The target was a NADAR domain-containing protein from Cyanobacteriota. Its binding site was a helical surface on which leucines, isoleucines and a tryptophan lay beside polar and charged side chains. The binder was a nanobody (VHH), numbered here sequentially along its chain. All structures and binding outcomes were predicted by computation, and none came from an assay.

Target sequence: MAIYFYKADQPYGCFSNFSPHPVTIDGKQWPTVEHYYQAHKLLGTPDQPLMEMIRQVATPEEAAAIGRDRARTIRADWKTAKRSVMWRGVLTKFLTHLDLQQTLLKTGEEWLIEDSPRDYYWGCGKDGSGQNELGKMLMQVRTQIRNEISQTQRDRID

Starting nanobody sequence: EVQLLESGGGLVQPGGSLRLSCAASGFTIDYFEMSWVRQAPGKGPEWVSGIDAFGDSTYYARSVKGRFTISRDNSKNTLYLQMNSLRAEDTAVYYCARKGLPLPYPGLRGGRLYRGQGTLVTVSS

Predicted complex (target, then binder):
Amino acid sequence: MAIYFYKADQPYGCFSNFSPHPVTIDGKQWPTVEHYYQAHKLLGTPDQPLMEMIRQVATPEEAAAIGRDRARTIRADWKTAKRSVMWRGVLTKFLTHLDLQQTLLKTGEEWLIEDSPRDYYWGCGKDGSGQNELGKMLMQVRTQIRNEISQTQRDRID
Amino acid sequence: EVQLLESGGGLVQPGGSLRLSCAASGFTIDYFEMSWVRQAPGKGPEWVSGIDAFGDSTYYARSVKGRFTISRDNSKNTLYLQMNSLRAEDTAVYYCARKGLPLPYPGLRGGRLYRGQGTLVTVSS
């Protein structure tokens, strides 16, 4: 069975990057993973000063609007860097928020799928043919947290 | 479950080269920062080199920069260390390593270090 998620206010919406679960990365707090992701498109570019504006806006929708504006200069390496940026944001979110971590672990071995009608890289797209890279990252976070807990339990048997 | 197996060590003359390999199992190395650590006889562990998750960013201790090259082949789940211009002070057991996750649960230790049994490099005339 697969678990589909998309809107932050729906079942399993806490897996969305839009969920209101702050992350602290490099000494700065970001209101959501989406704030962090969108801002880091601009790192090292003439638009780098907008990163602070993105961090300060109240909603992830506003953060996305600023980061997706066609006038933005996106870092030249974004095609490869976006995986690293997303991984750091998503991993930090699930290491920070224990209630989310427990929700994630309770999904067992279920497939996790971002049901985004427009996003074919991070989500499954309208026809389900998308790469679902966000879902894959969530399943990897789930696996690695489970492995770490299991290894720690073995180390404590004495 | 997490396992790392180093190989490729041996005896080499000063100025020589060796290539170390580290086969990983129980996890996929492209999701993690990976590193090489060495321990010389009678000394504590010394970080040598690291490589970022997903990217090509590499880092080196000052003592090896310009002589050693860290790399990985994610399709083989294998980490490498190319060592050139070897010196007597490079003699050590070399370990590849991955940090554990800093889980916030009570009783869990902060960042574990997963490593293998190591491979011995001896640089001697």
């Amino acid at each position: 069975m697969a678990i589909y998620f998309y809107k932050a206010d729906q079942p399993y919406g806490c897996f969305s990057n839009f969920s209101p679960h702050p992350v602290t990365i490099d000494g700065k707090q970001w209101p959501t993973v989406e704030h962090y992701y969108q801002a880091h498109k601009l790192l090292g570019t003439p638009d780098q000063p907008l990163m602070e504006m993105i961090r300060q806006v109240a909603t992830p929708e506003e953060a996305a609007a600023i980061g997706r504006d066609r006038a933005r200069t996106i870092r030249a390496d974004w095609k490869t860097a976006k995986r690293s940026v997303m991984w750091r944001g998503v991993l930090t979110k699930f290491l920070t928020h224990l209630d989310l971590q427990q929700t994630l672990l309770k999904t067992g071995e279920e497939w996790l799928i971002e049901d985004s009608p427009r996003d074919y890289y991070w989500g499954c797209g309208k026809d389900g043919s998308g790469q679902n890279e966000l879902g894959k990252m969530l399943m990897q976070v789930r696996t690695q947290i489970r492995n770490e807990i299991s290894q720690t339990q073995r180390d404590r048997i004495d | 479950e997490v396992q790392l197996l180093e190989s490729g060590g041996g005896l080499v003359q000063p100025g020589g080269s060796l290539r170390l390999s580290c086969a990983a199992s129980g996890f996929t190395i492209d999701y993690f920062e990976m590193s090489w650590v060495r321990q010389a006889p009678g000394k504590g562990p010394e970080w040598v080199s690291g490589i970022d998750a997903f990217g090509d960013s590499t880092y080196y201790a000052r003592s090896v920069k310009g002589r050693f090259t860290i790399s990985r082949d994610n399709s083989k789940n294998t980490l490498y260390l190319q060592m050139n211009s070897l010196r007597a002070e490079d003699t050590a057991v070399y370990y590849c390593a991955r940090k554990g996750l800093p889980l916030p649960y009570p009783g869990l230790r902060g960042g574990r270090l997963y490593r293998g049994q190591g491979t011995l490099v001896t640089v001697s005339s």

In the starting model, CDR1 and CDR2 sat around target Trp87, while CDR3 covered a hydrophobic patch and reached the target's acidic Glu148 and Asp155. Each variant was made from and compared with the baseline, the best design up to that point, initially the starting nanobody.

R112N, in CDR3, greatly reduced predicted binding. Arg112 had formed a salt bridge with target Asp155, and the variant could not be placed reliably on the target. Asparagine is shorter and neutral, so it probably lacked both the reach and the charge for that pairing.

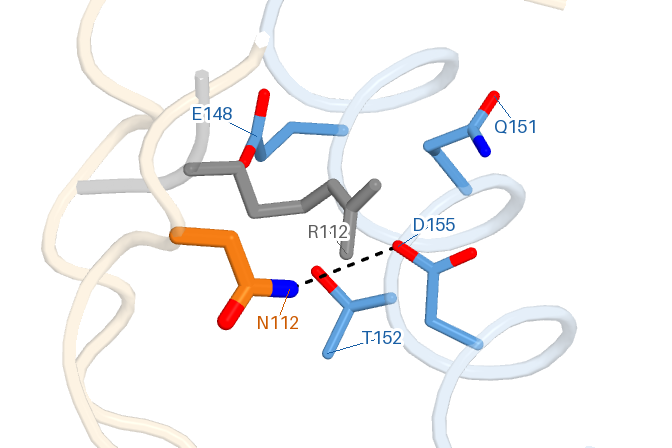
R112N near target Glu148 and Asp155, with the old side chain gray, the new one orange and target residues blue. The close-ups each come from a single predicted structure, whose polar contacts are dashed; the discussion ignores those that don't recur across predictions.

The CDR3 pair L101F and L103S gave a far poorer predicted binder. Leu101 had nestled against target Leu91, Leu95 and Ile145, and Leu103 against target Ile145, Glu148 and Ile149. No dependable complex emerged. A bulky ring may have crowded the patch, or a small polar serine left it uncovered, but the two effects were not separated.

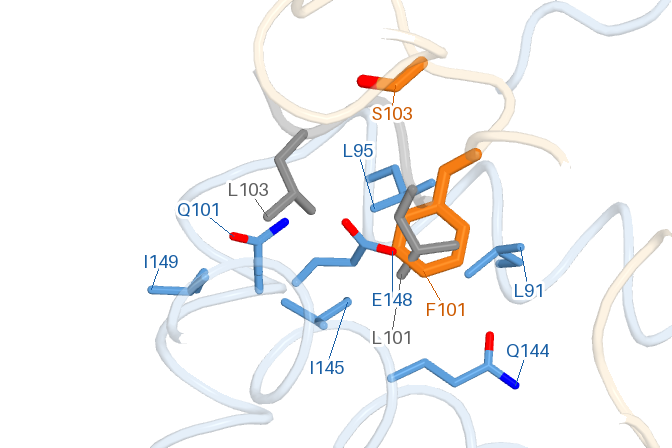
L101F and L103S with target Leu91, Leu95, Ile145 and Ile149.

L103F with R112F came out far behind in the prediction. These mutations put rings in place of the leucine beside target Ile145 and Ile149 and the arginine paired with target Asp155, and the binding geometry became uncertain. Phenylalanine cannot form a salt bridge, which may have been enough to explain the result, so the effect of L103F remained unknown.

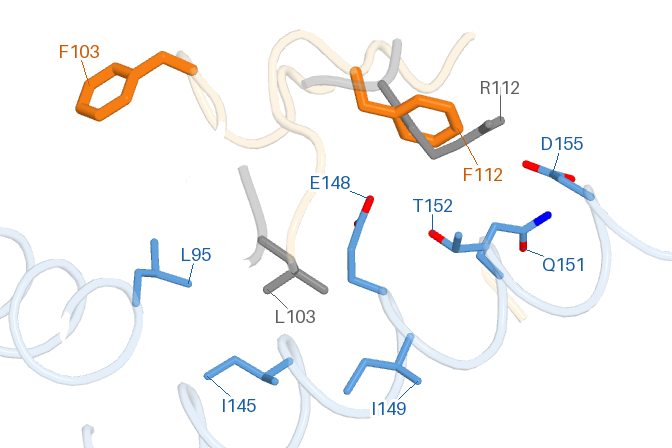
L103F and R112F, laid onto the baseline pose, with target Ile145, Ile149 and Asp155.

For R98L, at the base of CDR3, the predicted effect was strongly negative. Arg98 had made a hydrogen bond to target Gln144 and a salt bridge to target Glu148. A leucine side chain can make neither, a likely reason why the variant had no well-defined position on the target.

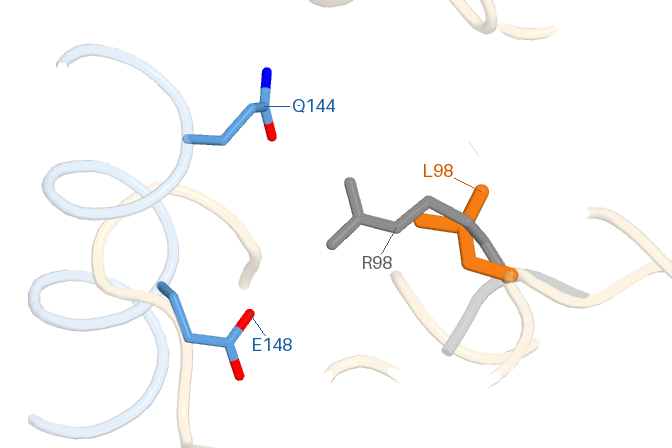
R98L beside target Gln144 and Glu148.

Combining Y105L and R112L in CDR3 reduced predicted binding. Tyr105 had rested against target Leu98, Gln101 and Ile149 and hydrogen-bonded to the glutamine, while Arg112 had paired with target Asp155. The new model was too uncertain to assign contacts. The leucines presumably gave up both polar interactions, although neither mutation was tested alone.

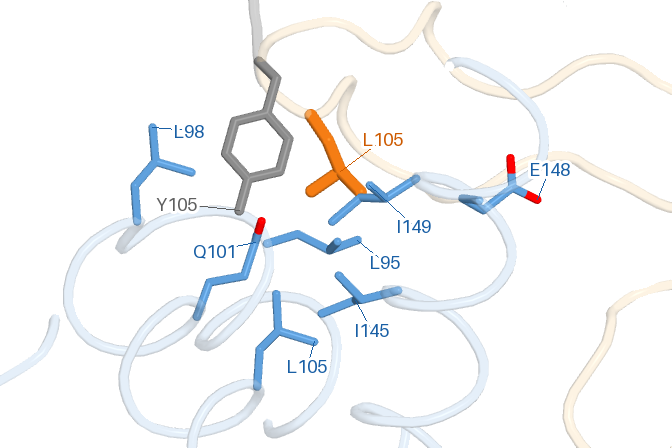
Y105L with target Leu98, Gln101 and Ile149.

Y114K, at the end of CDR3, made a poorer predicted binder. Tyr114 had lain against target Glu148 and Gln151, with a hydrogen bond to the glutamate. Lysine could in principle pair with that acid, yet no convincing arrangement was found, suggesting that a flexible positive side chain was no substitute for the ring and its hydroxyl.

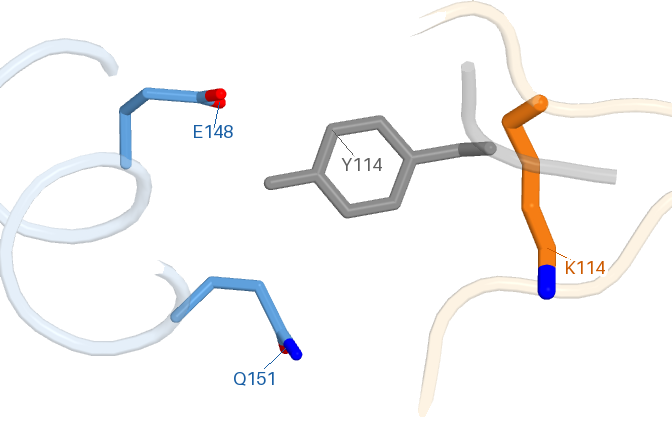
Y114K beside target Glu148 and Gln151.

With L103V alone, predicted binding was reduced. The leucine had touched target Ile145, Glu148 and Ile149, whereas the valine variant's placement was unresolved. Valine is also hydrophobic but is shorter and branches closer to the backbone, so reach and shape appeared to matter here.

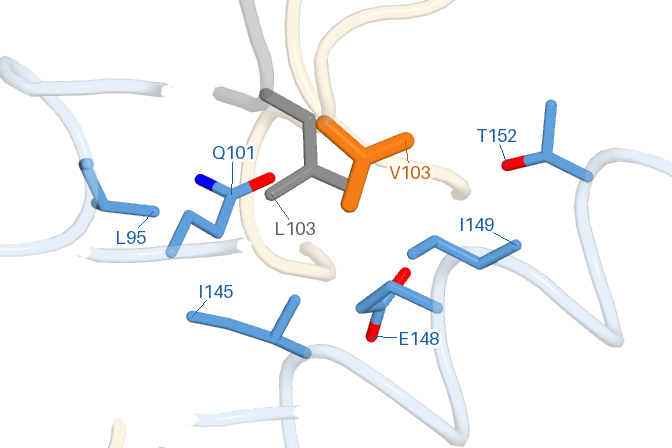
L103V with target Ile145, Glu148 and Ile149.

The CDR1 mutation Y31F had a negative predicted effect. Tyr31 had packed against target Trp87 and Gln140 and made a backbone hydrogen bond with the tryptophan. Removing just the hydroxyl left no trustworthy model of the complex. That pointed to a role for the polar tip, though the starting contacts did not reveal one.

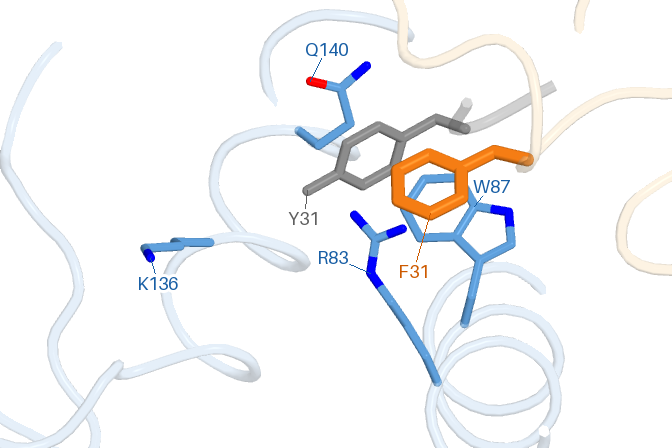
Y31F near target Trp87 and Gln140.

The CDR1 mutation T28E improved predicted binding. Thr28 had no consistent contact with the target, and Glu28 only grazed target Gln140. Elsewhere, binder Pro104 lost its contact with target Leu98, and binder Tyr105 its hydrogen bond to target Gln101. The contacts did not explain the gain. T28E was carried into the baseline.

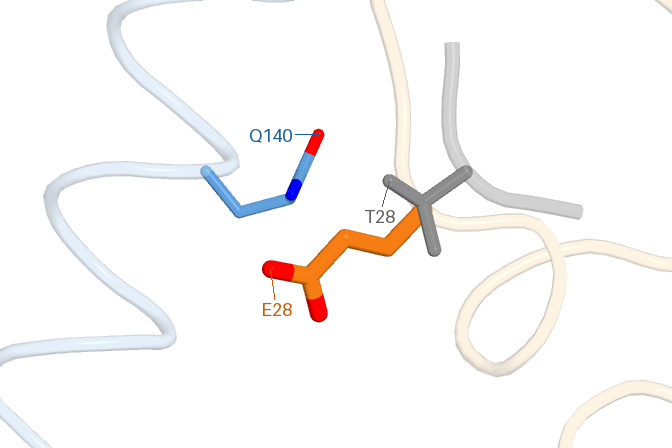
T28E near target Gln140.

F32Y in CDR1, together with P106L in CDR3, came out ahead in the prediction. In the baseline, Phe32 had touched target Trp87 and Gln144, of which Tyr32 kept only the glutamine. Pro106 had made no lasting contact, whereas Leu106 lay against target Ile149 and Thr152, plausibly extending the hydrophobic cover provided by CDR3.

Other contacts shifted too. Binder Tyr31 gained a backbone hydrogen bond with target Gln144, binder Asp52 a hydrogen bond to target Ser84, and binder Phe54 a contact with target Met137. Binder Gly26 lost backbone hydrogen bonds with target Gln144 and Asn147, and binder Asp30 a salt bridge to target Arg83. This comparison could not divide the credit, and both mutations joined T28E in the baseline.

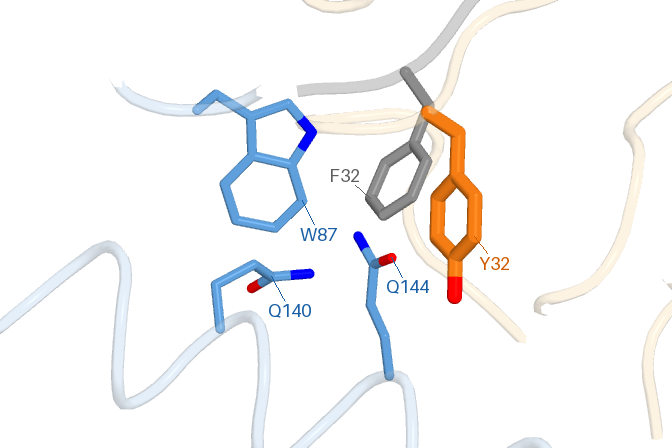
F32Y with target Trp87, Gln140 and Gln144.

Y31H left predicted binding essentially unchanged. His31 kept the tyrosine's packing against target Trp87 and Gln140 and its backbone hydrogen bond with target Gln144, but lost the backbone bond with the tryptophan and the contact with target Met137. Binder Leu108 gained a contact with target Thr152. A smaller polar ring seemed an adequate substitute, and the baseline retained Tyr31.

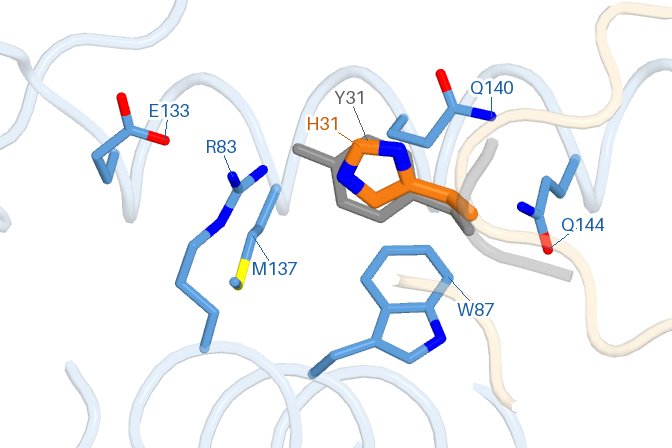
Y31H with target Trp87, Met137, Gln140 and Gln144.

At the same position, Y31L came out behind in the prediction. Of the tyrosine's contacts, Leu31 kept only that with target Gln140. Target Ser84 also exchanged its hydrogen bond with binder Asp52 for a backbone bond with binder Ala53. Taken with the phenylalanine and histidine variants, this suggested that position 31 was best served by a ring bearing a polar group, suited to a mixed surface of tryptophan and glutamines.

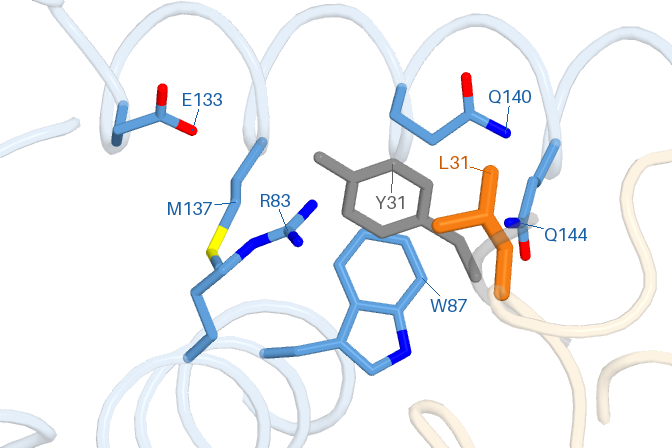
Y31L with target Trp87, Met137, Gln140 and Gln144.

F54W, in CDR2, gave a better predicted binder. Phe54 had contacted target Arg83, Ser84, Trp87 and Met137. Trp54 kept all but the serine, reached target Gln140 and added a backbone hydrogen bond with target Arg83. Binder Ala53 and Gly55 gained backbone hydrogen bonds with target Ser84, while binder Asp52 went from hydrogen bonding to packing against it, and binder Tyr31 ceased packing against target Trp87. The larger indole probably spanned this surface more fully and helped seat the loop. F54W entered the baseline.

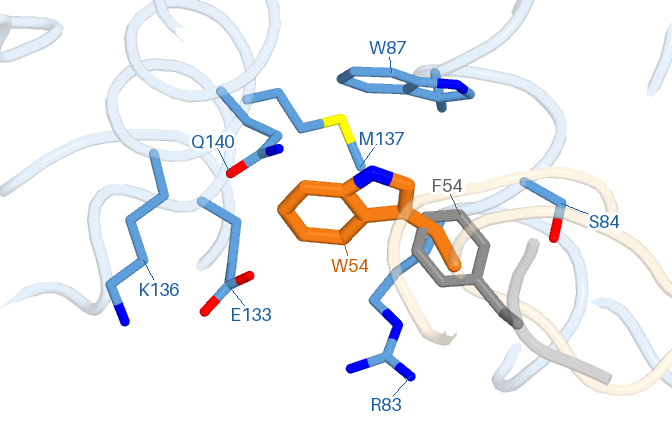
F54W with target Arg83, Ser84, Trp87, Met137 and Gln140.

The predicted effect of Y32F, which restored the starting residue, was negative. Phe32 kept the contact with target Gln144 and added target Trp87. Binder Tyr31 shifted its backbone hydrogen bond from that glutamine to the tryptophan and packed against it again, while binder Gly26 bonded to the glutamine instead. Binder Asp52 and Ala53 lost their contacts with target Ser84. This single mutation showed that the hydroxyl contributed in this background, perhaps by influencing how the loops sat, since it made no evident hydrogen bond to the target.

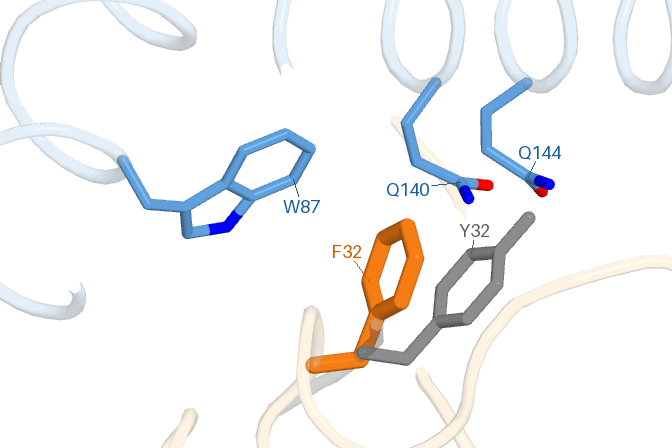
Y32F with target Trp87, Gln140 and Gln144.

When I29V in CDR1 was paired with A53G in CDR2, predicted binding was sharply reduced. Neither residue at position 29 engaged the target consistently. Gly53 lost the backbone hydrogen bond that alanine had made with target Ser84, and binder Arg112 lost a salt bridge to target Glu148 and a hydrogen bond to target Thr152. Either mutation could have altered loop shape.

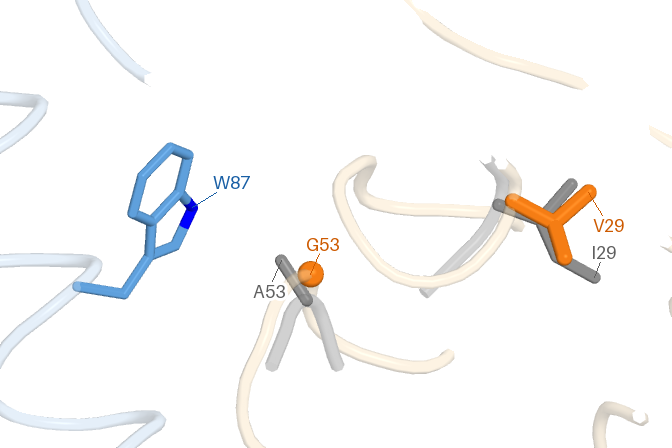
I29V and A53G with target Trp87.

A53G by itself produced a much poorer predicted binder. Gly53 merely brushed target Ser84 and Trp87, and the backbone hydrogen bonds from binder positions 53 and 55 to the serine both disappeared, as did the salt bridge between binder Arg98 and target Glu148. Glycine allows more backbone freedom and may have loosened the CDR2 turn. It sufficed for a large loss without I29V, whose own effect remained unknown.

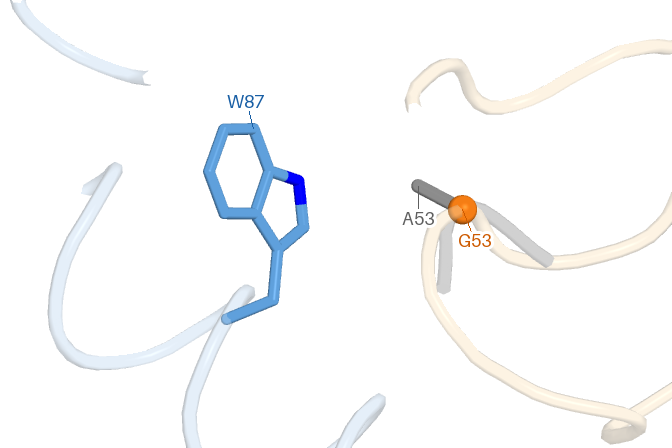
A53G near target Trp87.

L106P and L108R, both in CDR3, had a strongly negative predicted effect. Pro106 gave up the leucine's contacts with target Ile149 and Thr152. Leu108 had rested on target Glu148, whereas Arg108 only skimmed target Thr152 and formed no salt bridge. In CDR2, Trp54 lost target Gln140, and Asp52 and Gly55 lost target Ser84. New contacts, including a hydrogen bond from binder Asp56 to that serine, did not compensate. Lost nonpolar packing was a plausible cause, but could not be assigned to either mutation alone.

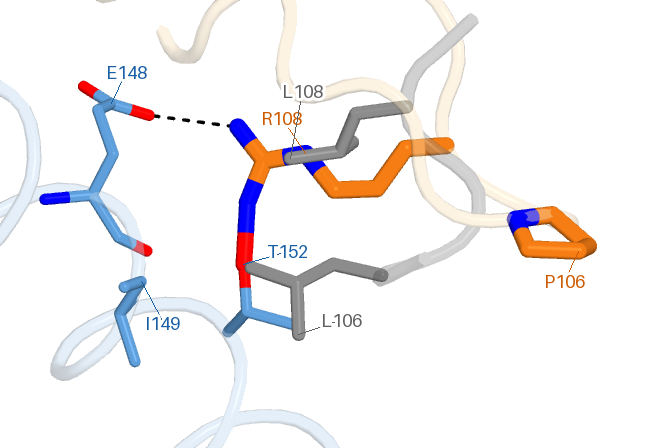
L106P and L108R with target Glu148, Ile149 and Thr152.

The best design of the series carried T28E, F32Y, F54W and P106L. It came out far ahead of the starting nanobody in the prediction, and its interface was modelled with moderate confidence.

Final nanobody sequence: EVQLLESGGGLVQPGGSLRLSCAASGFEIDYYEMSWVRQAPGKGPEWVSGIDAWGDSTYYARSVKGRFTISRDNSKNTLYLQMNSLRAEDTAVYYCARKGLPLPYLGLRGGRLYRGQGTLVTVSS

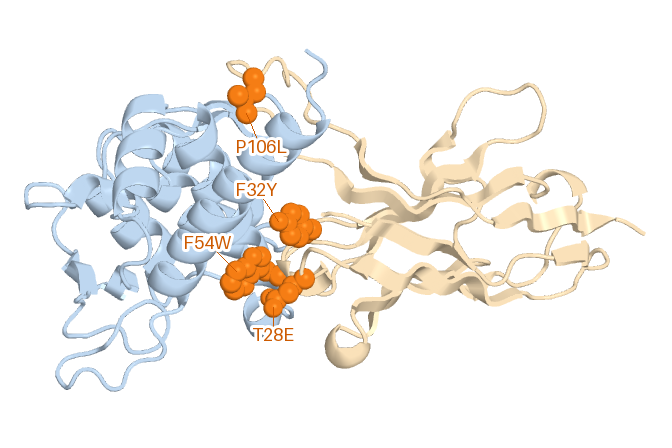
The final complex, with the target pale blue, the nanobody pale orange and the side chains that differ from the start as orange spheres.

Overall, the predictions favored a CDR3 that combined hydrophobic cover with polar anchors. Leucines at binder positions 101, 103, 106 and 108 lined the surface running from target Leu91 and Leu95 to Ile149 and Thr152, with binder Tyr105 against target Leu98 and Gln101, although only position 103 of these was varied alone. The target's Glu148 and Asp155 were best met by arginines at binder positions 98 and 112 and a tyrosine at 114. In CDR1, the predictions favored glutamate at 28 for unclear reasons, tyrosine or histidine at 31 and tyrosine at 32, near target Gln140 and Gln144. In CDR2, they favored tryptophan at 54 against target Arg83, Trp87 and Met137, and alanine at 53 in a turn bonded to target Ser84. They argued against replacing either arginine with a neutral residue, removing the hydroxyl at 31 or 32, shortening Leu103, or placing leucine at 31, glycine at 53 or lysine at 114.